The target was Structural protein 2, or possibly one domain of it, and the binder was a nanobody (VHH). The site was mostly helical, bringing together a stretch near the start of the target chain and another near its end.

Target sequence: MKKEDFKFDFKALERMEDNGIYFGDLNERDYHSLALFFWACSPKYTLDEILGALIGGLLPVTVAELMEQLVDETKKAIALTAKK

Starting nanobody: QVQLVESGGGSVQAGGSLRLSCAASGSTSSIVVFGWFRQAPGKEREGVAALITGIGSTYYADSVKGRFTVSLDNAKNTVYLQMNSLKPEDTALYYCAAYSPSGGDRPYGDLFNYWGQGTQVTVSA

Modelled complex:
Amino acid sequence: MKKEDFKFDFKALERMEDNGIYFGDLNERDYHSLALFFWACSPKYTLDEILGALIGGLLPVTVAELMEQLVDETKKAIALTAKK
Amino acid sequence: QVQLVESGGGSVQAGGSLRLSCAASGSTSSIVVFGWFRQAPGKEREGVAALITGIGSTYYADSVKGRFTVSLDNAKNTVYLQMNSLKPEDTALYYCAAYSPSGGDRPYGDLFNYWGQGTQVTVSA
């Protein structure tokens, strides 16, 4: 698994909600929710591959790193919305 | 559906302070980003501040950094904009906005699905 294959952008948020995982309800104690979160950030990999990597401690990215990506996406969106 | 209602606008002398409020109602648990925007007559709308729910990360336009603070009261579903050291250049109609993934697909640049009606801030020299 490559770090660059994981993106937490607004499309990832859409994939989360399509699968019943809401941003405000993320629970770090729930491996199913965590696996869906990382899977939503990486459409290249299957949920089974993500879950196996999560359990094995082999994921190339952390929750904190992905949250920083959402911050960057939000900054970009603010700039574009303001230009309008 | 989310509804946003701004309040707290008014007139103040330069150097003064105001606190704007934005009360959110409806499906508020789906909101990921709150934003504050402003628009003066004859000017383009400008992003002022934003807050990502849950993690609490904030963004500020350079023109307001150090003077404005955005915050969220989760219990009241209310976002605040504390505006200190106000300048005449801060005179504008201030809008609260919110992004929710469940608000439908949006073109990039139209991220914010929900908008308030705005509250006027006037800063006299």

All structures and rankings here were computed, and none was checked by experiment. Numbering is sequential along each chain and follows no antibody scheme.

In the starting model, the nanobody's CDR1 and CDR2 covered a nonpolar patch around target Phe23 and Thr74, CDR3 reached target Phe10 and Glu17, and framework residues met target Ile78 and Thr81. Each mutant was made from the best nanobody so far, the incumbent, and compared with it.

Ser57Gly, in CDR2, ranked about level with the starting design, which stayed the incumbent. The serine had only grazed target Val71 and the glycine made no lasting contact, so there was apparently little to lose.

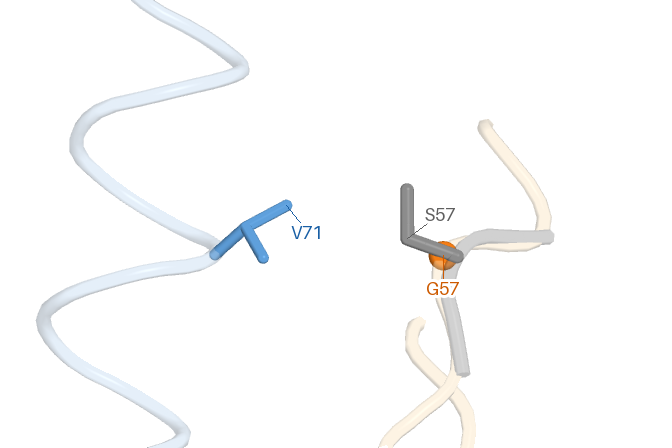
Ser57Gly beside target Val71, with the old side chain in gray, the new residue in orange and target residues in blue. Dashes in these pictures mark polar contacts in a single prediction; the discussion ignores those that don't recur across predictions.

Asp105Asn/Arg106Tyr, in CDR3, also left the ranking much as it was and was not kept. Neither original residue had a steady partner on the target. The asparagine brushed target Glu14 and the tyrosine brushed target Phe10 and Glu14, contacts that were probably too light to matter.

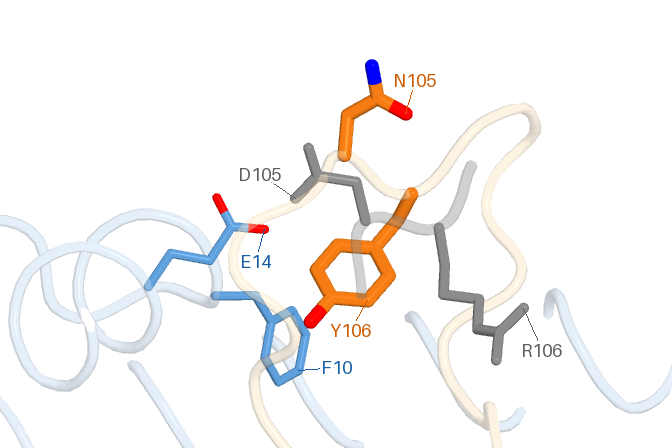
Asp105Asn/Arg106Tyr with target Phe10 and Glu14.

Thr53Ser, in CDR2, roughly tied with the incumbent and was set aside. Both side chains just skimmed target Phe23, suggesting that the threonine's extra methyl group did little at the interface.

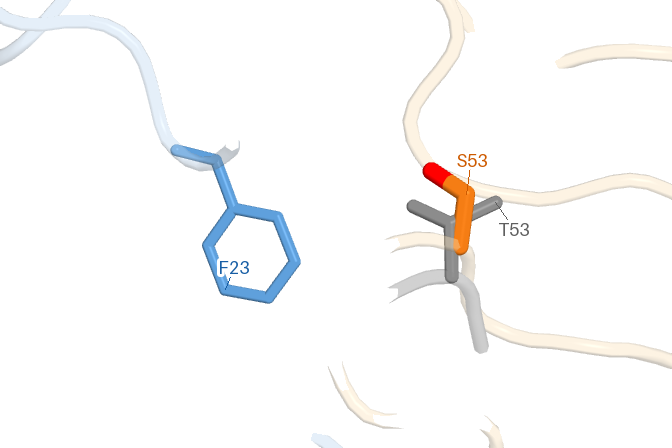
Thr53Ser next to target Phe23.

Ser30Arg/Tyr59Asp scored above the incumbent and replaced it. In CDR1, a serine that had scarcely reached target Glu17 became an arginine long enough to lie against the ring of target Tyr22. In CDR2, the aspartate gave up the tyrosine's contact with target Ile78 but stayed against target Lys75, placing a negative charge near a positive one. Both changes made chemical sense, and this mutant alone could not separate them.

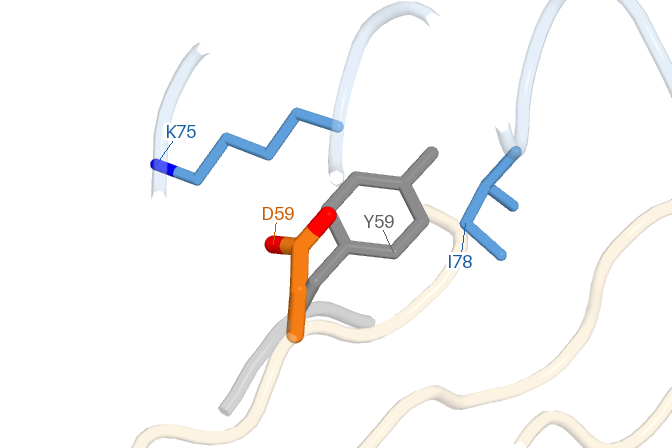
Tyr59Asp with target Lys75 and Ile78.

Tyr99Asn, in CDR3, ranked far worse. The asparagine still touched target Phe10, as the tyrosine had, and binder Val33 gained a contact with that ring too, so the contacts alone did not explain the drop. A small polar amide was likely a poor substitute for an aromatic ring beside a phenylalanine.

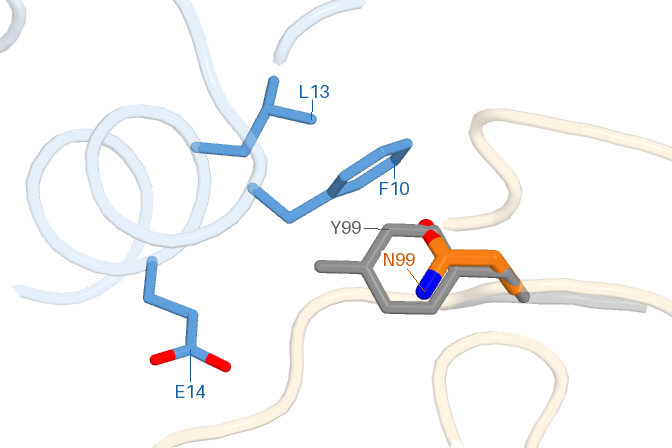
Tyr99Asn among target Phe10, Leu13 and Glu14.

Val32Ile, in CDR1, scored below the incumbent. Valine had rested on target Phe23 in that design, and isoleucine reached target Leu13 as well, but binder Ser102 lost its hydrogen bond to target Glu17. The added bulk may have nudged CDR3 out of position.

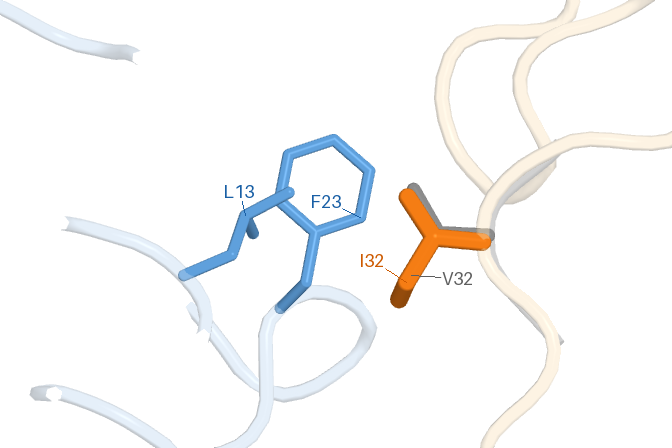
Val32Ile with target Leu13 and Phe23.

With Phe112Tyr, in CDR3, the design fell far below the incumbent. The phenylalanine had sat against target Ile78 and Thr81, whereas the tyrosine lay on target Ala77 and hydrogen-bonded to its backbone. The effects spread: binder Phe37 lost target Ile78 and Ala82, binder Val33 traded target Thr74 for Phe10, and binder Ser57 picked up target Val71 and a hydrogen bond to target Thr74. Accommodating a single hydroxyl seemed to have shifted the hydrophobic core, at a cost that the new hydrogen bonds did not repay.

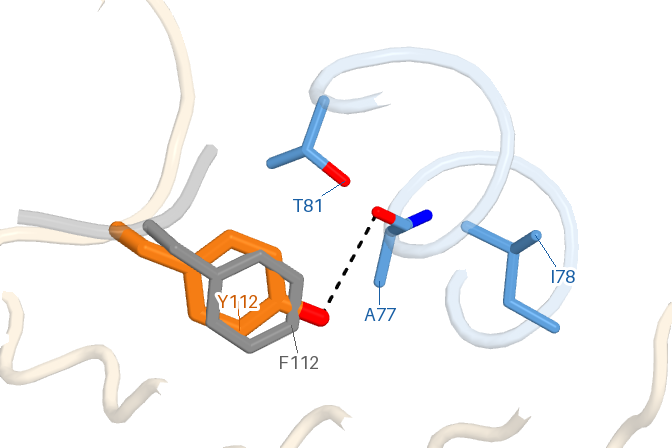
Phe112Tyr alongside target Ala77, Ile78 and Thr81.

Ser102Thr, in CDR3, ranked better and was carried forward with Arg30 and Asp59. The serine's hydrogen bond to target Glu17 gave way to a backbone hydrogen bond from the threonine to target Glu14, and binder Tyr99 gained a hydrogen bond to that same glutamate. Threonine's branched side chain restricts the backbone, which may have settled the loop with its donors facing the carboxylate.

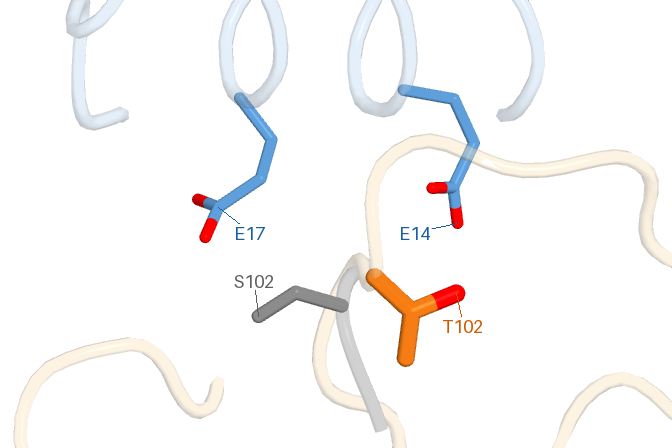
Ser102Thr with target Glu14 and Glu17.

Tyr108Arg, further along CDR3, ranked worse than the new incumbent. The tyrosine had lightly touched target Asp9 and Leu80, while the arginine found no stable partner, and binder Arg30 lost a hydrogen bond to target Tyr22. A flexible, charged side chain apparently had little to offer here, even with an aspartate nearby.

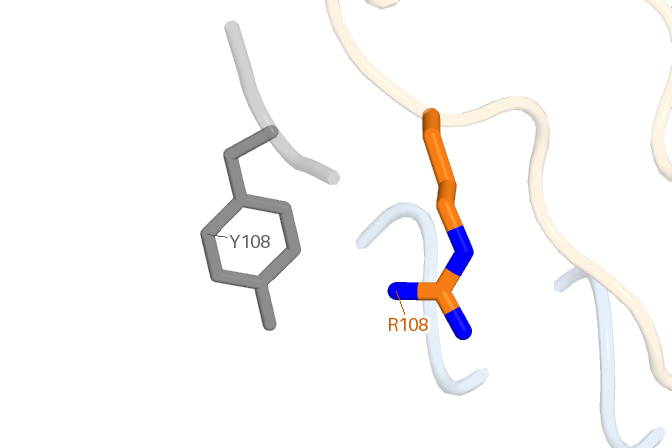
Tyr108Arg, with the old binder laid onto the new pose and no target residue close enough to draw.

Pro101Leu, also in CDR3, scored below the incumbent. Leucine kept the proline's contacts with target Leu13, Glu14 and Glu17 and extended to target Tyr22. That tyrosine then hydrogen-bonded to binder Thr53 instead of binder Arg30. Disturbing the arginine, or losing proline's rigidity, could have outweighed the extra contact.

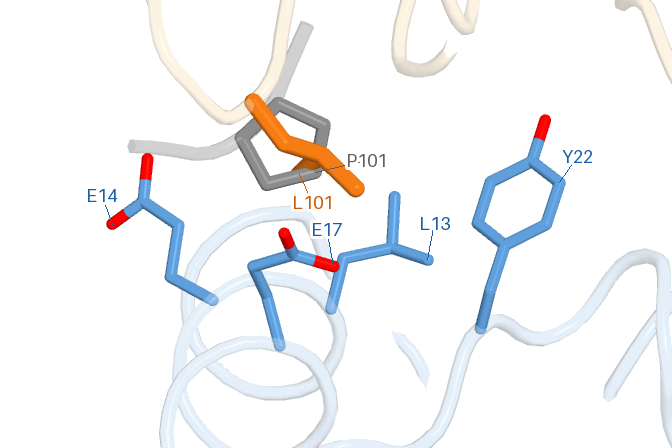
Pro101Leu amid target Leu13, Glu14, Glu17 and Tyr22.

Phe112Ser ranked far worse. The nanobody could no longer be placed reliably on the target, so there were no new contacts to interpret. Removing the ring that had covered target Ile78 and Thr81 presumably took away a central hydrophobic anchor.

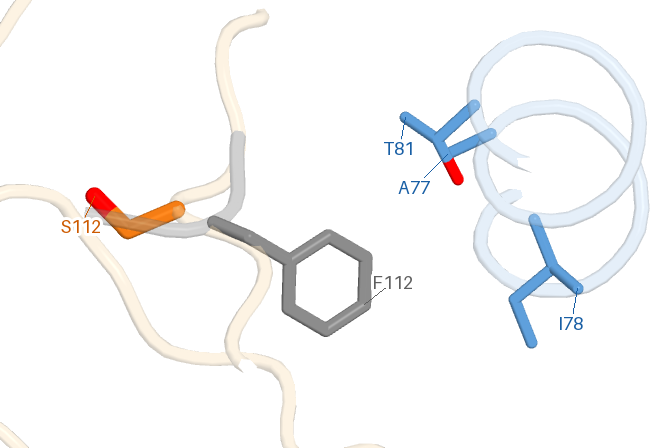
Phe112Ser with target Ala77, Ile78 and Thr81.

Arg30Ser/Phe112Tyr scored far below the incumbent, and its pose was likewise uncertain. It removed an arginine that had formed a salt bridge with target Glu17 and had both leaned on and hydrogen-bonded to target Tyr22. It also altered the ring over target Ile78 and Thr81. Since Phe112Tyr had been very damaging alone, the cost of losing Arg30 could not be read from this pair.

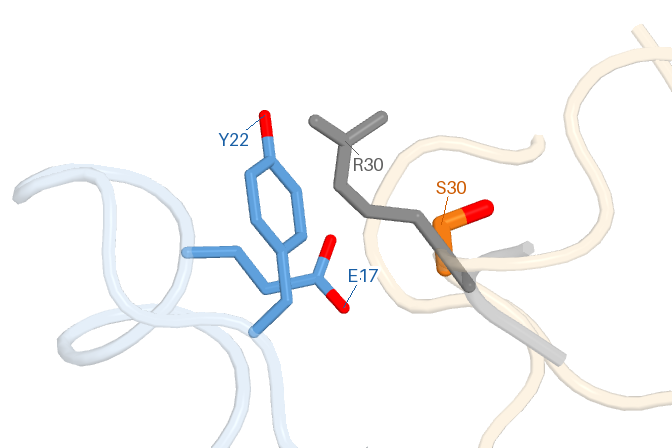
Arg30Ser beside target Glu17 and Tyr22.

Thr53Trp, in CDR2, ranked worse. Despite its size, the tryptophan made only the same glancing contact with target Phe23 as the threonine. The contacts gave no clear reason for the loss, though a large ring left with little to cover may have been a burden.

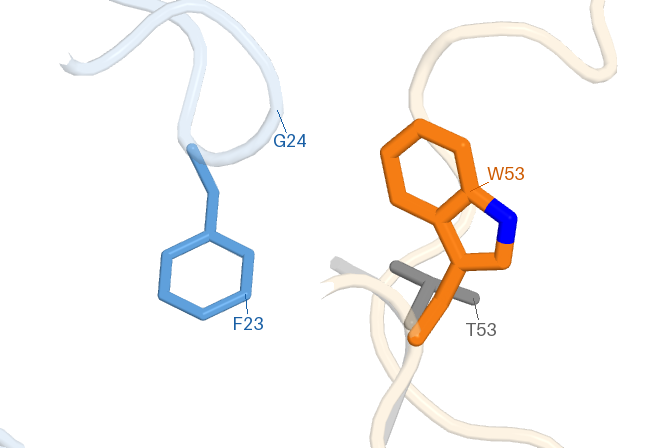
Thr53Trp near target Phe23 and Gly24.

The reversion Asp59Tyr came out about even, so the incumbent kept Asp59. Tyrosine held on to target Lys75 and regained target Ile78, while binder Arg106 came against target Glu14. With the two residues nearly interchangeable here, the earlier gain from Ser30Arg/Tyr59Asp probably came mainly from the arginine.

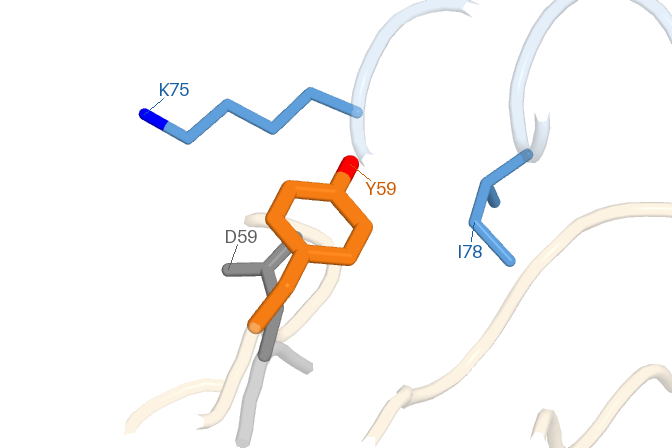
Asp59Tyr with target Lys75 and Ile78.

Tyr108Leu, in CDR3, scored above the incumbent and took its place. Where the tyrosine had only skirted target Asp9 and Leu80, the leucine nestled among target Phe10, Lys76, Ala77 and Leu80, and binder Val33 also gained target Phe10. A compact, branched hydrocarbon seemed to fit this largely nonpolar hollow, to which a lysine can contribute its carbon chain, better than either tyrosine or arginine.

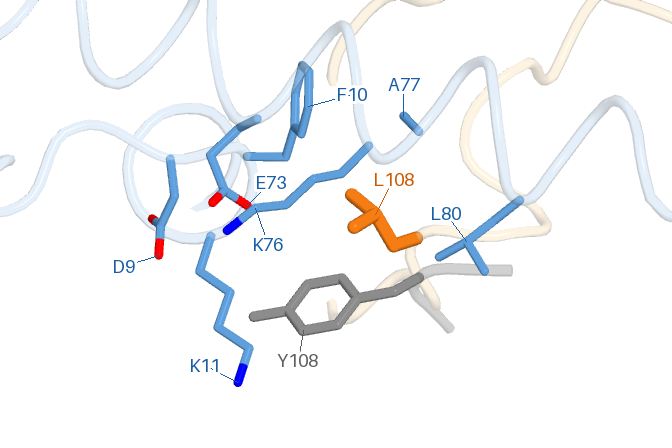
Tyr108Leu with surrounding target residues, including Phe10, Lys76, Ala77 and Leu80.

Pro101Ile ranked worse than that design. Isoleucine kept target Glu14 and Glu17 but lost target Leu13, and binder Arg30 came off target Tyr22, hydrogen bond included. New contacts from binder Arg45, Gly54 and Ile55 to target Thr81, Tyr22 and Phe23, respectively, did not compensate. Both replacements for the proline had now disturbed Arg30, suggesting that its compact ring helped organize this corner.

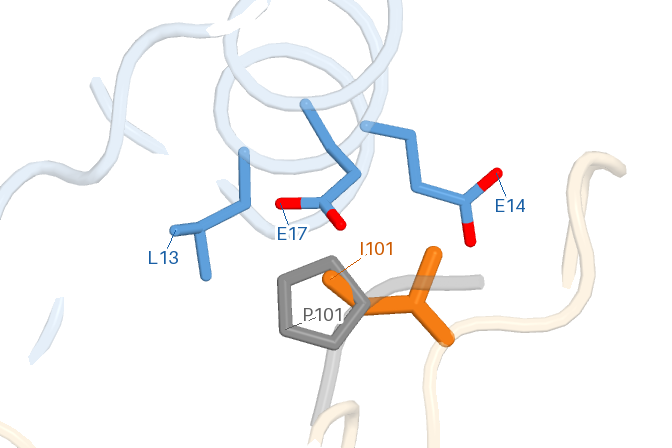
Pro101Ile with target Leu13, Glu14 and Glu17.

Ser57Lys/Pro101Ile also scored below the incumbent. The lysine lay along target Met67 and Val71, where serine had hardly reached the valine, but the isoleucine again lost target Leu13. Binder Arg30 left target Tyr22 for a salt bridge with target Asp18, and binder Val32 lost target Phe23, although binder Arg45 and Ile55 made the same gains as before. Whatever the lysine was worth alone, it did not rescue Pro101Ile.

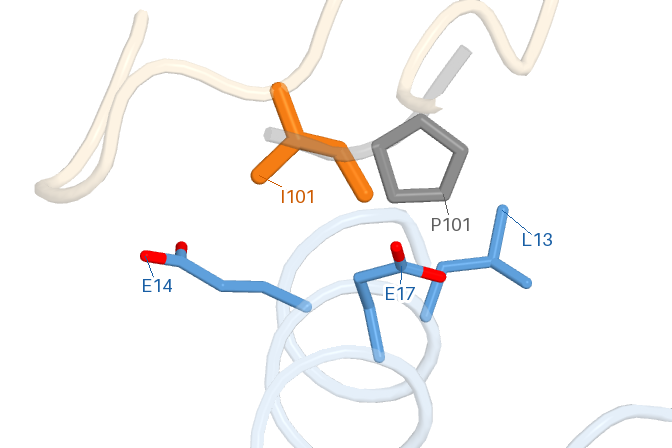
The Pro101Ile change of the double mutant, with target Leu13, Glu14 and Glu17.

Gly109Phe/Leu111Phe, both in CDR3, ranked worse. The glycine had been in faint contact with target Leu80, Thr81 and Lys84, and its replacement held none of them steadily. Phe111 simply kept the leucine's partners, target Phe10 and Ala77. Meanwhile binder Leu108 lost target Ala77, binder Val33 lost target Phe10, and the backbone hydrogen bond from binder Gly104 moved from target Glu14 to Asp18. Crowding or a reshaped loop was plausible, but neither change could be blamed separately.

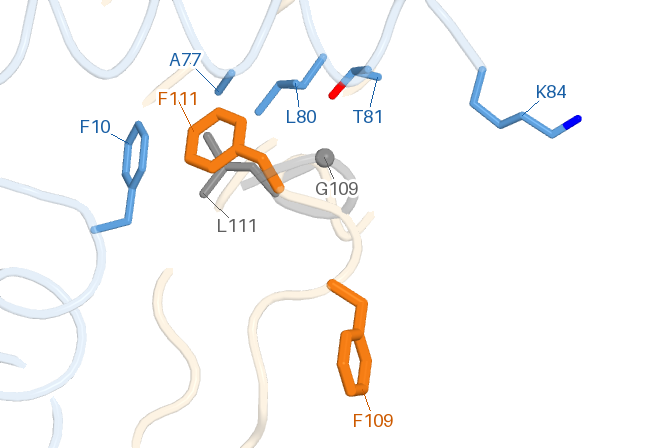
Gly109Phe/Leu111Phe with target Phe10, Ala77, Leu80, Thr81 and Lys84.

The best design overall was Ser30Arg/Tyr59Asp/Ser102Thr/Tyr108Leu, which ranked far better than the starting nanobody and had a confidently predicted interface.

Final sequence: QVQLVESGGGSVQAGGSLRLSCAASGSTSRIVVFGWFRQAPGKEREGVAALITGIGSTDYADSVKGRFTVSLDNAKNTVYLQMNSLKPEDTALYYCAAYSPTGGDRPLGDLFNYWGQGTQVTVSA

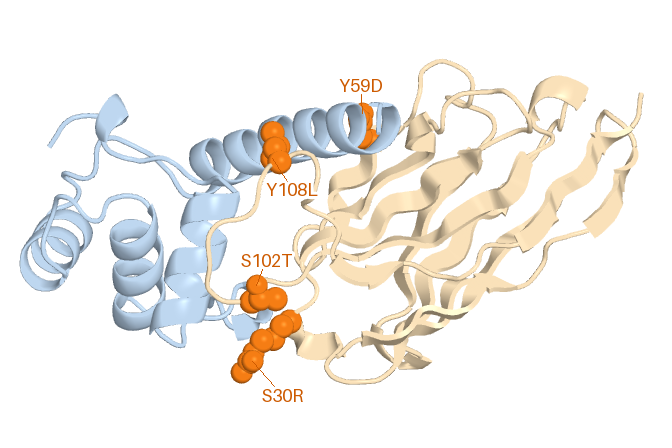
The whole final complex, with the target in pale blue, the binder in pale orange and the side chains that differ from the start as orange spheres.

Against this target, the predictions favored a closely fitted hydrophobic core. Binder Phe112, with framework Phe37 and Trp115, covered the patch formed by target Ile78 and Thr81, while binder Val32, Val33 and Ile52 covered the region around target Phe23 and Thr74. Around target Phe10, the preferred binder residues were an aromatic Tyr99 and an aliphatic Leu108, alongside Leu111.

At the polar edge, the models favored binder Arg30 spanning target Glu17 and Tyr22, and a Pro101 and Thr102 pair leading into a loop whose backbone, through Gly103 and Gly104, hydrogen-bonded to target Glu14. Binder Asp110 added a salt bridge to target Lys84, though it was never varied. Binder position 59 accepted aspartate or tyrosine, and positions 53 and 57 tolerated smaller residues.

The changes most strongly disfavored in the predictions were a hydroxyl-bearing residue at binder position 112 and a small polar one at 99. Also worth avoiding were arginine at 108, larger aliphatic residues in place of Pro101, extra bulk at 32 or 53, and paired phenylalanines at 109 and 111. Several of those mutants made new contacts and still ranked worse, so an added contact was no guarantee of better predicted binding when it displaced existing ones.